# Designing a binder for a thioesterase surface

A tyrosine stands out from a helix of the target, 4-hydroxybenzoyl-CoA thioesterase from Betaproteobacteria, and several side chains of the starting 87-residue minibinder gather around it.

Target sequence: MPSVNESAPGTFSFPVRVYYEDTDTAGVVYYAGYLRFLERGRTEWLRALGVGQFRLAQEAGIVFAVRSLNIEYLKPARLDDVLTVLTELTLPGRAQVTLKQRIERDGETLVEASVRIACLNTKTMKPAALPAALRNKMGAS

Starting binder: DDDDYRMRLQGEFEPIGDNTLRITIRITYADGDQPVYTVTFEFPNPYAALRDPEEVLRAIAREIGAEYFNEEQWRAVRDMFRGFFRV

In silico complex, binder last:
């Protein structure tokens, strides 16, 4: 059986079903709903790399922050759609990374996004280097 | 219609020195430029302000007026900031 994560090399996939809470009265997903789907995709991407964000803050003193976001809404998703959130590292870095994301329905792209993420020290809230173990798992070594 | 649905939302948060945060918010529809809004705020610690996106959102709303974006656009801007620590 194929796994849910079998996609192009370097691309992580995560399935999302659209529920009533995601939609307006016409059953169309709010613009903000896609942002939440993208965030879930990033969270699960990190989890697949072995990174729980709560533990990272508690044990290493590191949090991630979105430094920039570019999102283009191309076509609407609707109630009961099953979507695939795709996440790919496009630019590694010492204290920042850039991700490309998209949301698809049956191979059709509904949303495209680019996200730049900064690594911050939880106490000072200033830029900090990515933990080396995580950077190695991303393939930045 | 695809043109009626298409929108681009861009947000960038740039700390400048020790006491300034530059925020750029751009919302663009299919065929043209819409008002692009860039604001600069002074915070005692600009990175710490990013931990409380509601304070940043209130500052943006005071500066530009709440009606510059419709409700759905404001919700998207709010969720972008709220996701700041939930990468």

That tyrosine is Tyr31. Nearby, the binder's first strand pairs with the target strand running from Arg67 to Tyr73. All structures and outcomes here are computed predictions, not laboratory measurements.

Each step alters the parent, the best design so far, and only improvements are carried forward. Replacements are always in the binder, and the residues they contact belong to the target.

## The paired strands and their surroundings

Step 1 is Arg8→Met, removing a salt bridge to the target's Glu72. What does this do to affinity?

Prediction: It leaves affinity about the same. Methionine only grazes Ile71 and Glu72, so the bridge appears dispensable.

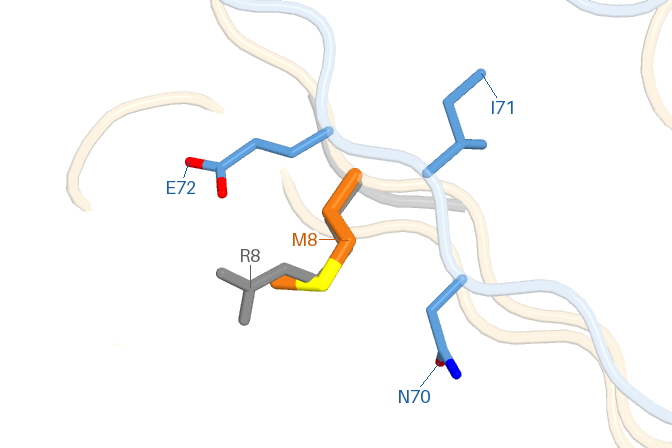
Arg8→Met near target Asn70, Ile71 and Glu72, with the old side chain gray, the new one orange and target residues blue. Only one of the repeated predictions is pictured each time, with dashes for its possible hydrogen bonds; the text counts only contacts that most of the models share.

Step 2 is Phe13→Asp/Ala48→His/Met80→Leu. Phe13 lies against Arg67 and hydrogen-bonds to it through the backbone, Met80 touches Leu69, and Ala48 has no lasting partner. Does the interaction weaken?

Prediction: Yes, greatly. No reliable bound arrangement emerges. Aspartate is a poor strand former and may upset the pairing, but any of the three replacements could be responsible.

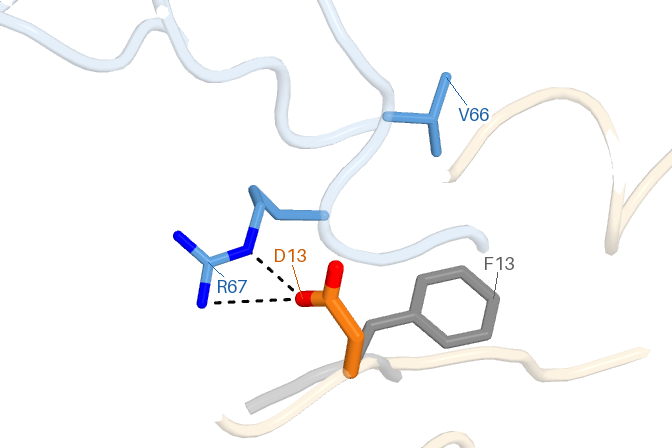
Phe13→Asp near target Val66 and Arg67.

Step 3 is Val87→Tyr, at the binder's tip, where valine rests against Arg42, Leu46, Phe64 and Ile117. How does affinity respond?

Prediction: It is essentially unchanged. Tyrosine finds no stable contact, which suggests that valine was contributing little.

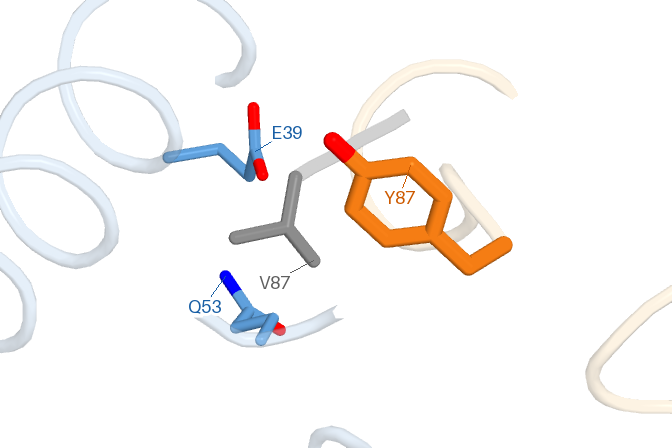
Val87→Tyr near target Glu39 and Gln53, with the old binder overlaid on the new pose.

Step 4 is Glu12→Arg/Asn45→Val/Tyr47→Phe. Glu12 touches Ser68, Asn45 brushes Thr124, and Tyr47 leans on Met125 and Lys126. Is this a better or a worse binder?

Prediction: A worse binder. Phe47 keeps the same partners and Val45 has none. Arg12 still touches Ser68 but sits near the target's Arg116, making charge repulsion a plausible, though untested, cause.

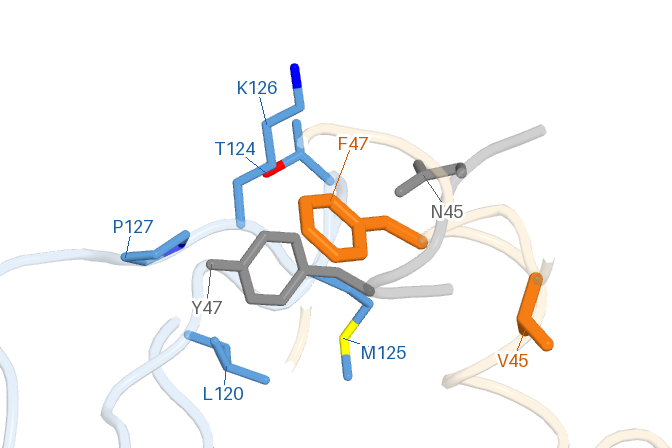
Tyr47→Phe/Asn45→Val near target Leu120, Thr124, Met125 and Lys126.

## The third helix and the tail

Step 5 is Arg75→Val, shortening a side chain that lies against Tyr30 and Ala32. Does the variant lose affinity?

Prediction: No, affinity is preserved. Valine keeps only the Ala32 contact, so reaching Tyr30 seems optional.

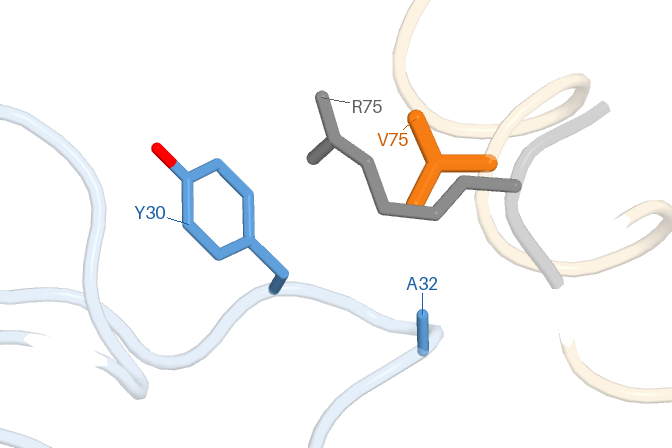
Arg75→Val near target Tyr30 and Ala32.

Step 6 is Ala76→Ile, where alanine scarcely reaches Tyr31, Ala32 and Leu35. Will the target be bound less tightly?

Prediction: No, more tightly, and this becomes the parent. Isoleucine settles against Tyr31, probably filling hydrophobic space that alanine leaves empty.

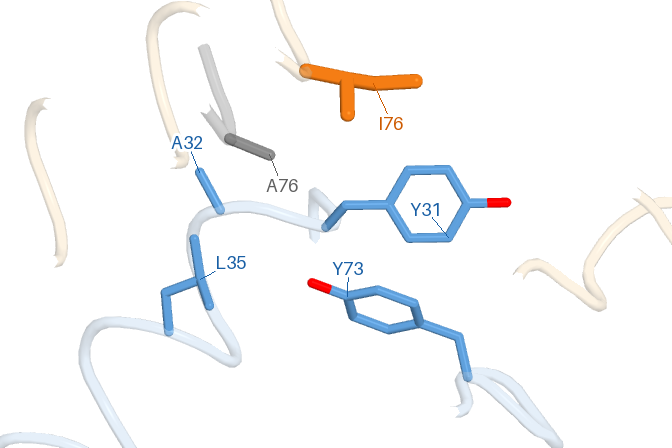
Ala76→Ile near target Tyr31, Ala32, Leu35 and Tyr73.

Step 7 is Phe13→Leu/Pro46→Ala/Val87→Phe. Phe13 makes backbone hydrogen bonds with Arg67, Pro46 has no regular partner, and Val87 in this parent only skims Glu39 and Phe64. What happens to affinity?

Prediction: It rises, and all three replacements are kept. Leu13 preserves the bonds, and Ala46 stays clear of the target. Phe87 nestles among Arg42, Trp45, Leu46, Gln53, Phe64, Leu99 and Ile117, with its backbone hydrogen-bonding to Arg42 and Gln53. Filling this largely hydrophobic pocket is the likeliest explanation, although Phe87 is not tested alone.

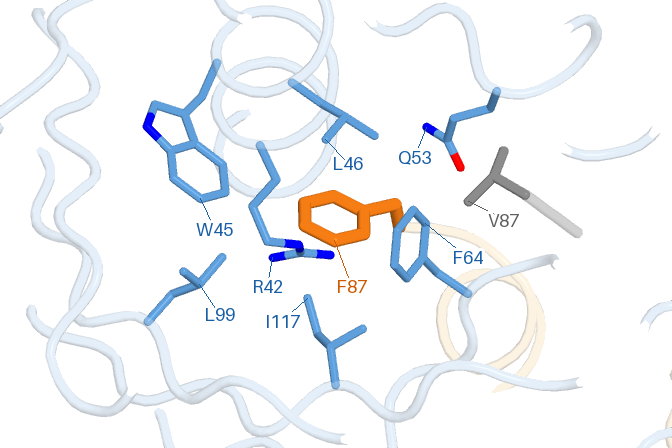
Val87→Phe among target Arg42, Trp45, Leu46, Gln53, Phe64 and Ile117, with the old binder overlaid on the new pose.

Step 8 is Met7→Ile/Arg75→Trp/Phe87→Trp. Met7 touches Tyr31 and Tyr73, Arg75 touches Tyr30 and Ala32, and Phe87 occupies the pocket. Does the interaction weaken?

Prediction: Yes, it weakens. Ile7 retains both tyrosines, while Trp75 loses Ala32. Trp87 remains in the pocket, trading Leu99 for Val97 and giving up the hydrogen bond to Gln53. The larger ring may fit less well, but the three effects cannot be separated.

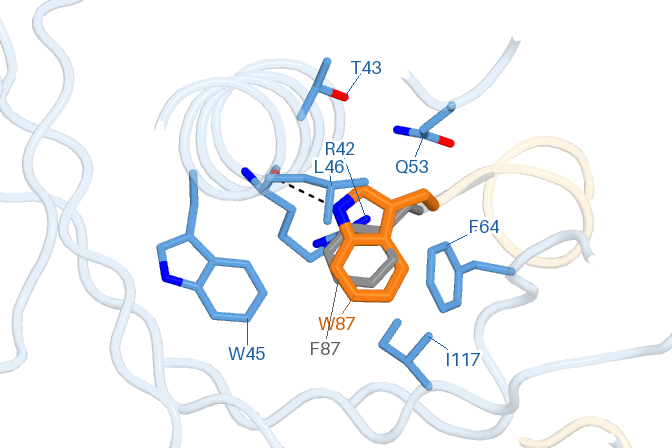
Phe87→Trp among target Arg42, Trp45, Leu46, Gln53, Phe64 and Ile117.

## The strand edge and the adjoining helix

Step 9 is Met7→Arg. Methionine lies against Tyr31 and Tyr73 and pairs with the latter's backbone. What does arginine do to affinity?

Prediction: It lowers affinity. Arginine keeps those contacts and adds a hydrogen bond to Tyr31, but the binder's Leu9 loses Leu35 and its Gln10 loses a hydrogen bond to Asn70. The new bond may not repay the cost of partly burying a charge.

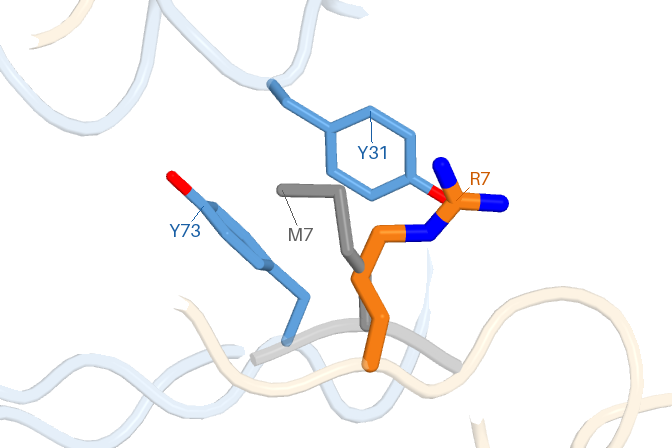
Met7→Arg near target Tyr31 and Tyr73.

Step 10 is Gln10→Glu/Glu12→Val/Ile76→Lys. Gln10 hydrogen-bonds to Asn70, Glu12 touches Ser68 and forms a salt bridge with Arg116, and Ile76 rests on Tyr31 and Ala32. Does the binder get better or worse?

Prediction: Far worse. Glu10 and Val12 make only glancing contact, and Lys76 holds none consistently. The binder's Leu9 also loses Leu35 and Ile71. Giving up polar bonds and hydrophobic contact together probably accounts for the drop.

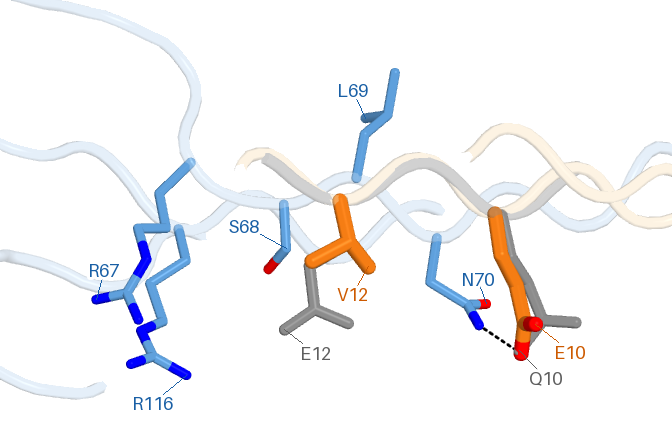
Glu12→Val/Gln10→Glu near target Arg67, Ser68, Leu69, Asn70 and Arg116.

Step 11 is Gly83→Ser, at a helix position just within reach of Val66. Is affinity lost?

Prediction: No, it holds. Serine only brushes Arg42 and Val66, apparently finding room but no useful partner.

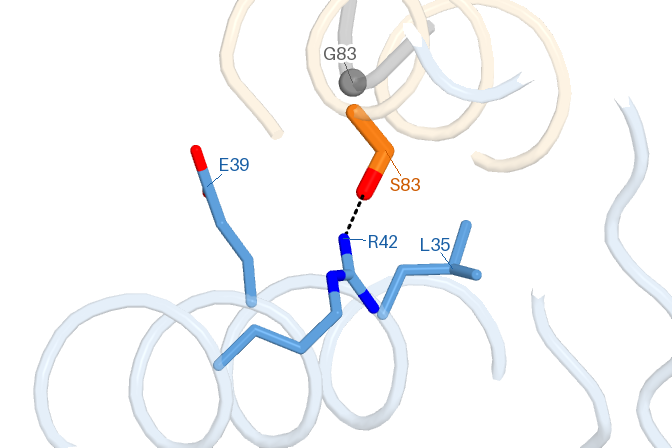
Gly83→Ser near target Leu35, Glu39 and Arg42.

Step 12 is Gly11→Ala, where the backbone pairs with Leu69. Will the target be held less tightly?

Prediction: No, about equally tightly. The pairing survives while neighboring contacts shift, so a methyl group seems to be tolerated.

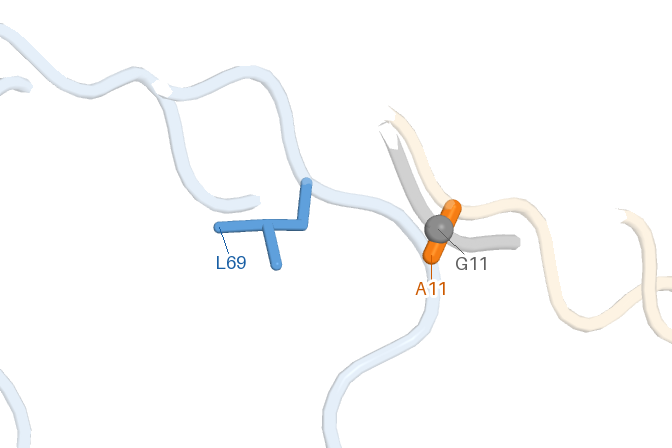
Gly11→Ala near target Leu69.

Step 13 is Ile76→Phe, putting a ring where isoleucine meets Tyr31 and Ala32. What does this do to affinity?

Prediction: It reduces affinity sharply. Phenylalanine keeps Ala32 but loses Tyr31, and the binder's Phe87 loses its hydrogen bond to Arg42. The rigid ring is probably too bulky for a space that suits isoleucine.

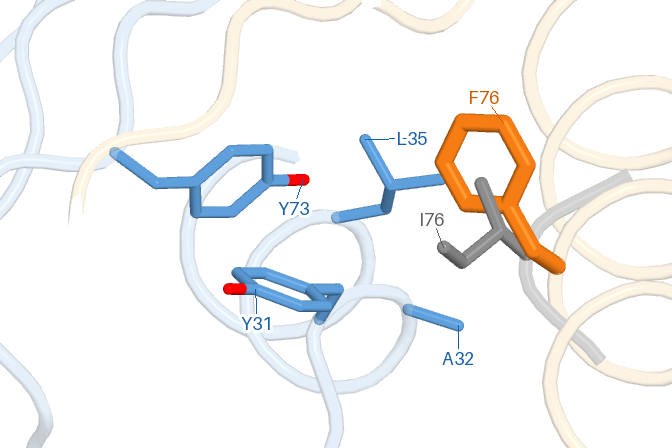
Ile76→Phe near target Tyr31, Ala32, Leu35 and Tyr73.

Step 14 is Leu13→Met, where the backbone hydrogen-bonds with Arg67. Does the interaction weaken?

Prediction: No, it is essentially unaffected. Methionine sheds a hydrogen bond to Arg67 but keeps the backbone pairing, which is presumably what matters more.

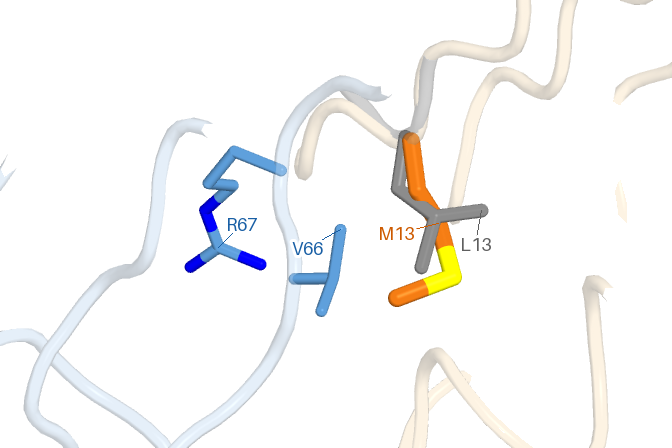
Leu13→Met near target Val66 and Arg67.

## The pocket rim and the Met125 loop

Step 15 is Arg86→Gln, replacing a side chain that lies along Glu39. How does affinity respond?

Prediction: It stays about level. Glutamine only skims Glu39 and Phe64, and the binder's Phe87 loses its hydrogen bonds to Arg42 and Gln53. Neither those bonds nor the charge appears essential.

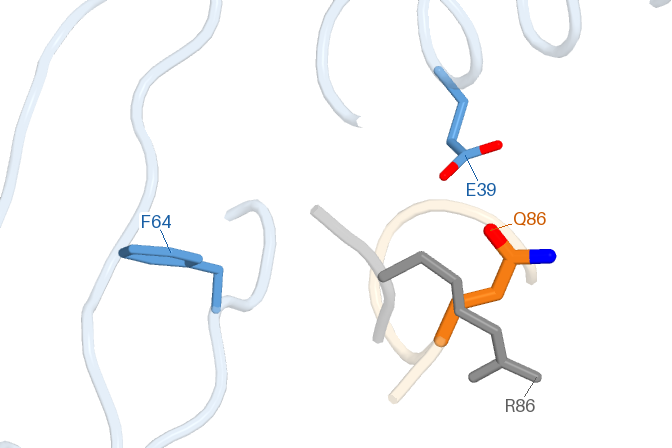
Arg86→Gln near target Glu39 and Phe64.

Step 16 is Leu50→Trp/Phe84→Trp/Phe87→Glu. Leu50 touches Met125, Phe84 rests on Val66 and pairs with its backbone, and Phe87 fills the pocket. Is the result a better or a worse binder?

Prediction: A worse binder. Both tryptophans keep their partners, but Trp84 loses the backbone bond, and Glu87 fails to settle on the target. A carboxylate suits hydrophobic walls poorly, so the vacated pocket likely contributes.

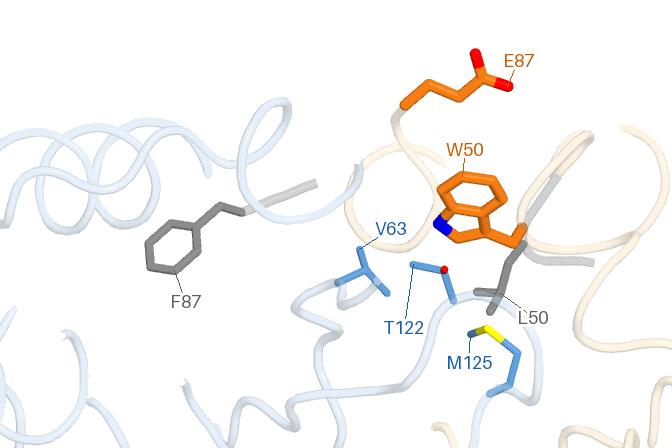
Phe87→Glu/Leu50→Trp with target Val63, Thr122 and Met125, and the old binder overlaid on the new pose.

Step 17 is Leu13→His, again at the residue paired with Arg67. Does the variant lose affinity?

Prediction: No, affinity is preserved. Histidine keeps the pairing, leans on Arg67 and hydrogen-bonds to the backbone of Val66. Small losses elsewhere may offset these additions.

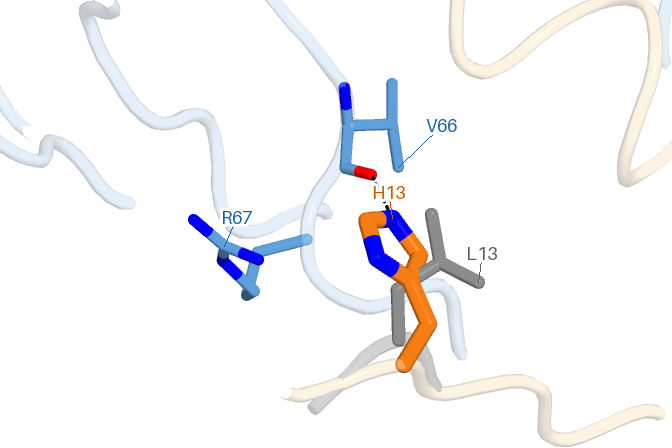
Leu13→His near target Val66 and Arg67.

Step 18 is Tyr47→Arg, removing a ring that rests on Met125. Will the target be bound less tightly?

Prediction: No, more tightly, and this becomes the parent. Arginine hydrogen-bonds to the backbone of Lys123. The binder's Ala46 now meets Met125, and its Leu50 reaches Val63 and Thr122, suggesting that the helix seats more closely against this loop.

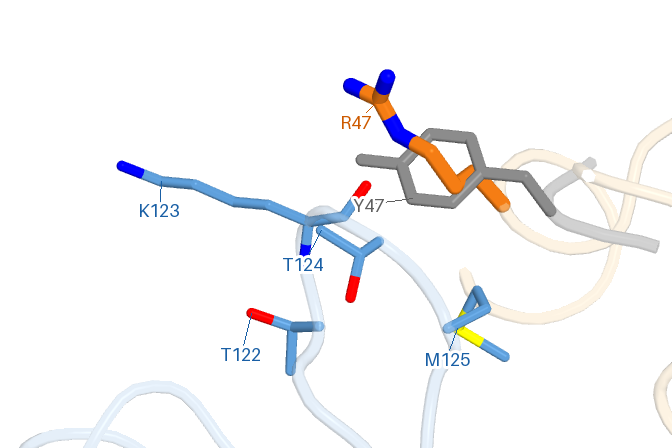
Tyr47→Arg near target Thr122, Lys123, Thr124 and Met125.

Step 19 is Met7→Arg/Gly11→Ala/Ile76→Leu. Met7 touches Tyr31 and Tyr73, Gly11 pairs with Leu69, and Ile76 touches Tyr31 and Ala32. What happens to affinity?

Prediction: It falls. All three keep their partners and Arg7 adds a hydrogen bond to Tyr31, but the binder's Arg47 loses its bond to Lys123. Arg7 is the leading suspect, since alone it lowers predicted affinity while Ala11 does not. Leucine's share is unknown.

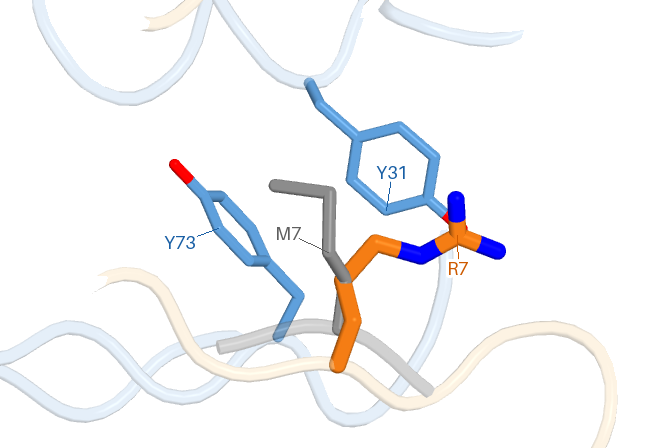
Met7→Arg, as part of the triple replacement, near target Tyr31 and Tyr73.

## The whole interface

The best design is the parent from step 18, carrying Phe13→Leu/Pro46→Ala/Tyr47→Arg/Ala76→Ile/Val87→Phe. It is predicted to bind far better than the starting design, and its interface is modelled with confidence.

Final binder: DDDDYRMRLQGELEPIGDNTLRITIRITYADGDQPVYTVTFEFPNARAALRDPEEVLRAIAREIGAEYFNEEQWRIVRDMFRGFFRF

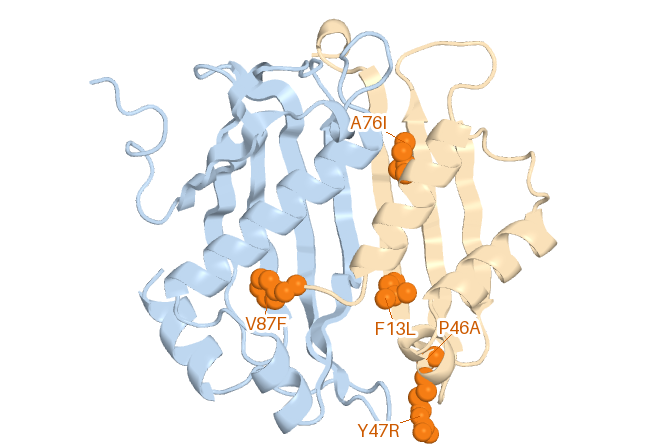
The final complex, with the target pale blue, the binder pale orange and side chains that differ from the start as orange spheres.

The predictions favor a binder strand paired with the target's Arg67, Leu69, Ile71 and Tyr73, backed by well-fitted hydrophobic side chains. Against the target's Tyr31, they favor methionine at binder position 7 and isoleucine at 76. Arginine at 7 and phenylalanine at 76 are best avoided.

At binder position 87, phenylalanine is the preferred occupant of the pocket lined by the target's Trp45, Leu46, Phe64 and Ile117. Tyrosine does not settle there, and tryptophan and glutamate appear only in combinations predicted to be weaker. At position 47, arginine is favored, reaching the target's Lys123 backbone while the binder's Ala46 and Leu50 rest on Met125.

Binder position 13 accepts leucine, methionine or histidine with the pairing intact, and positions 8, 11, 75, 83 and 86 each tolerate a replacement. On less direct evidence, the predictions favor keeping glutamate at 12, away from a positive charge that would face the target's Arg116, and avoiding aspartate at 13 and lysine at 76.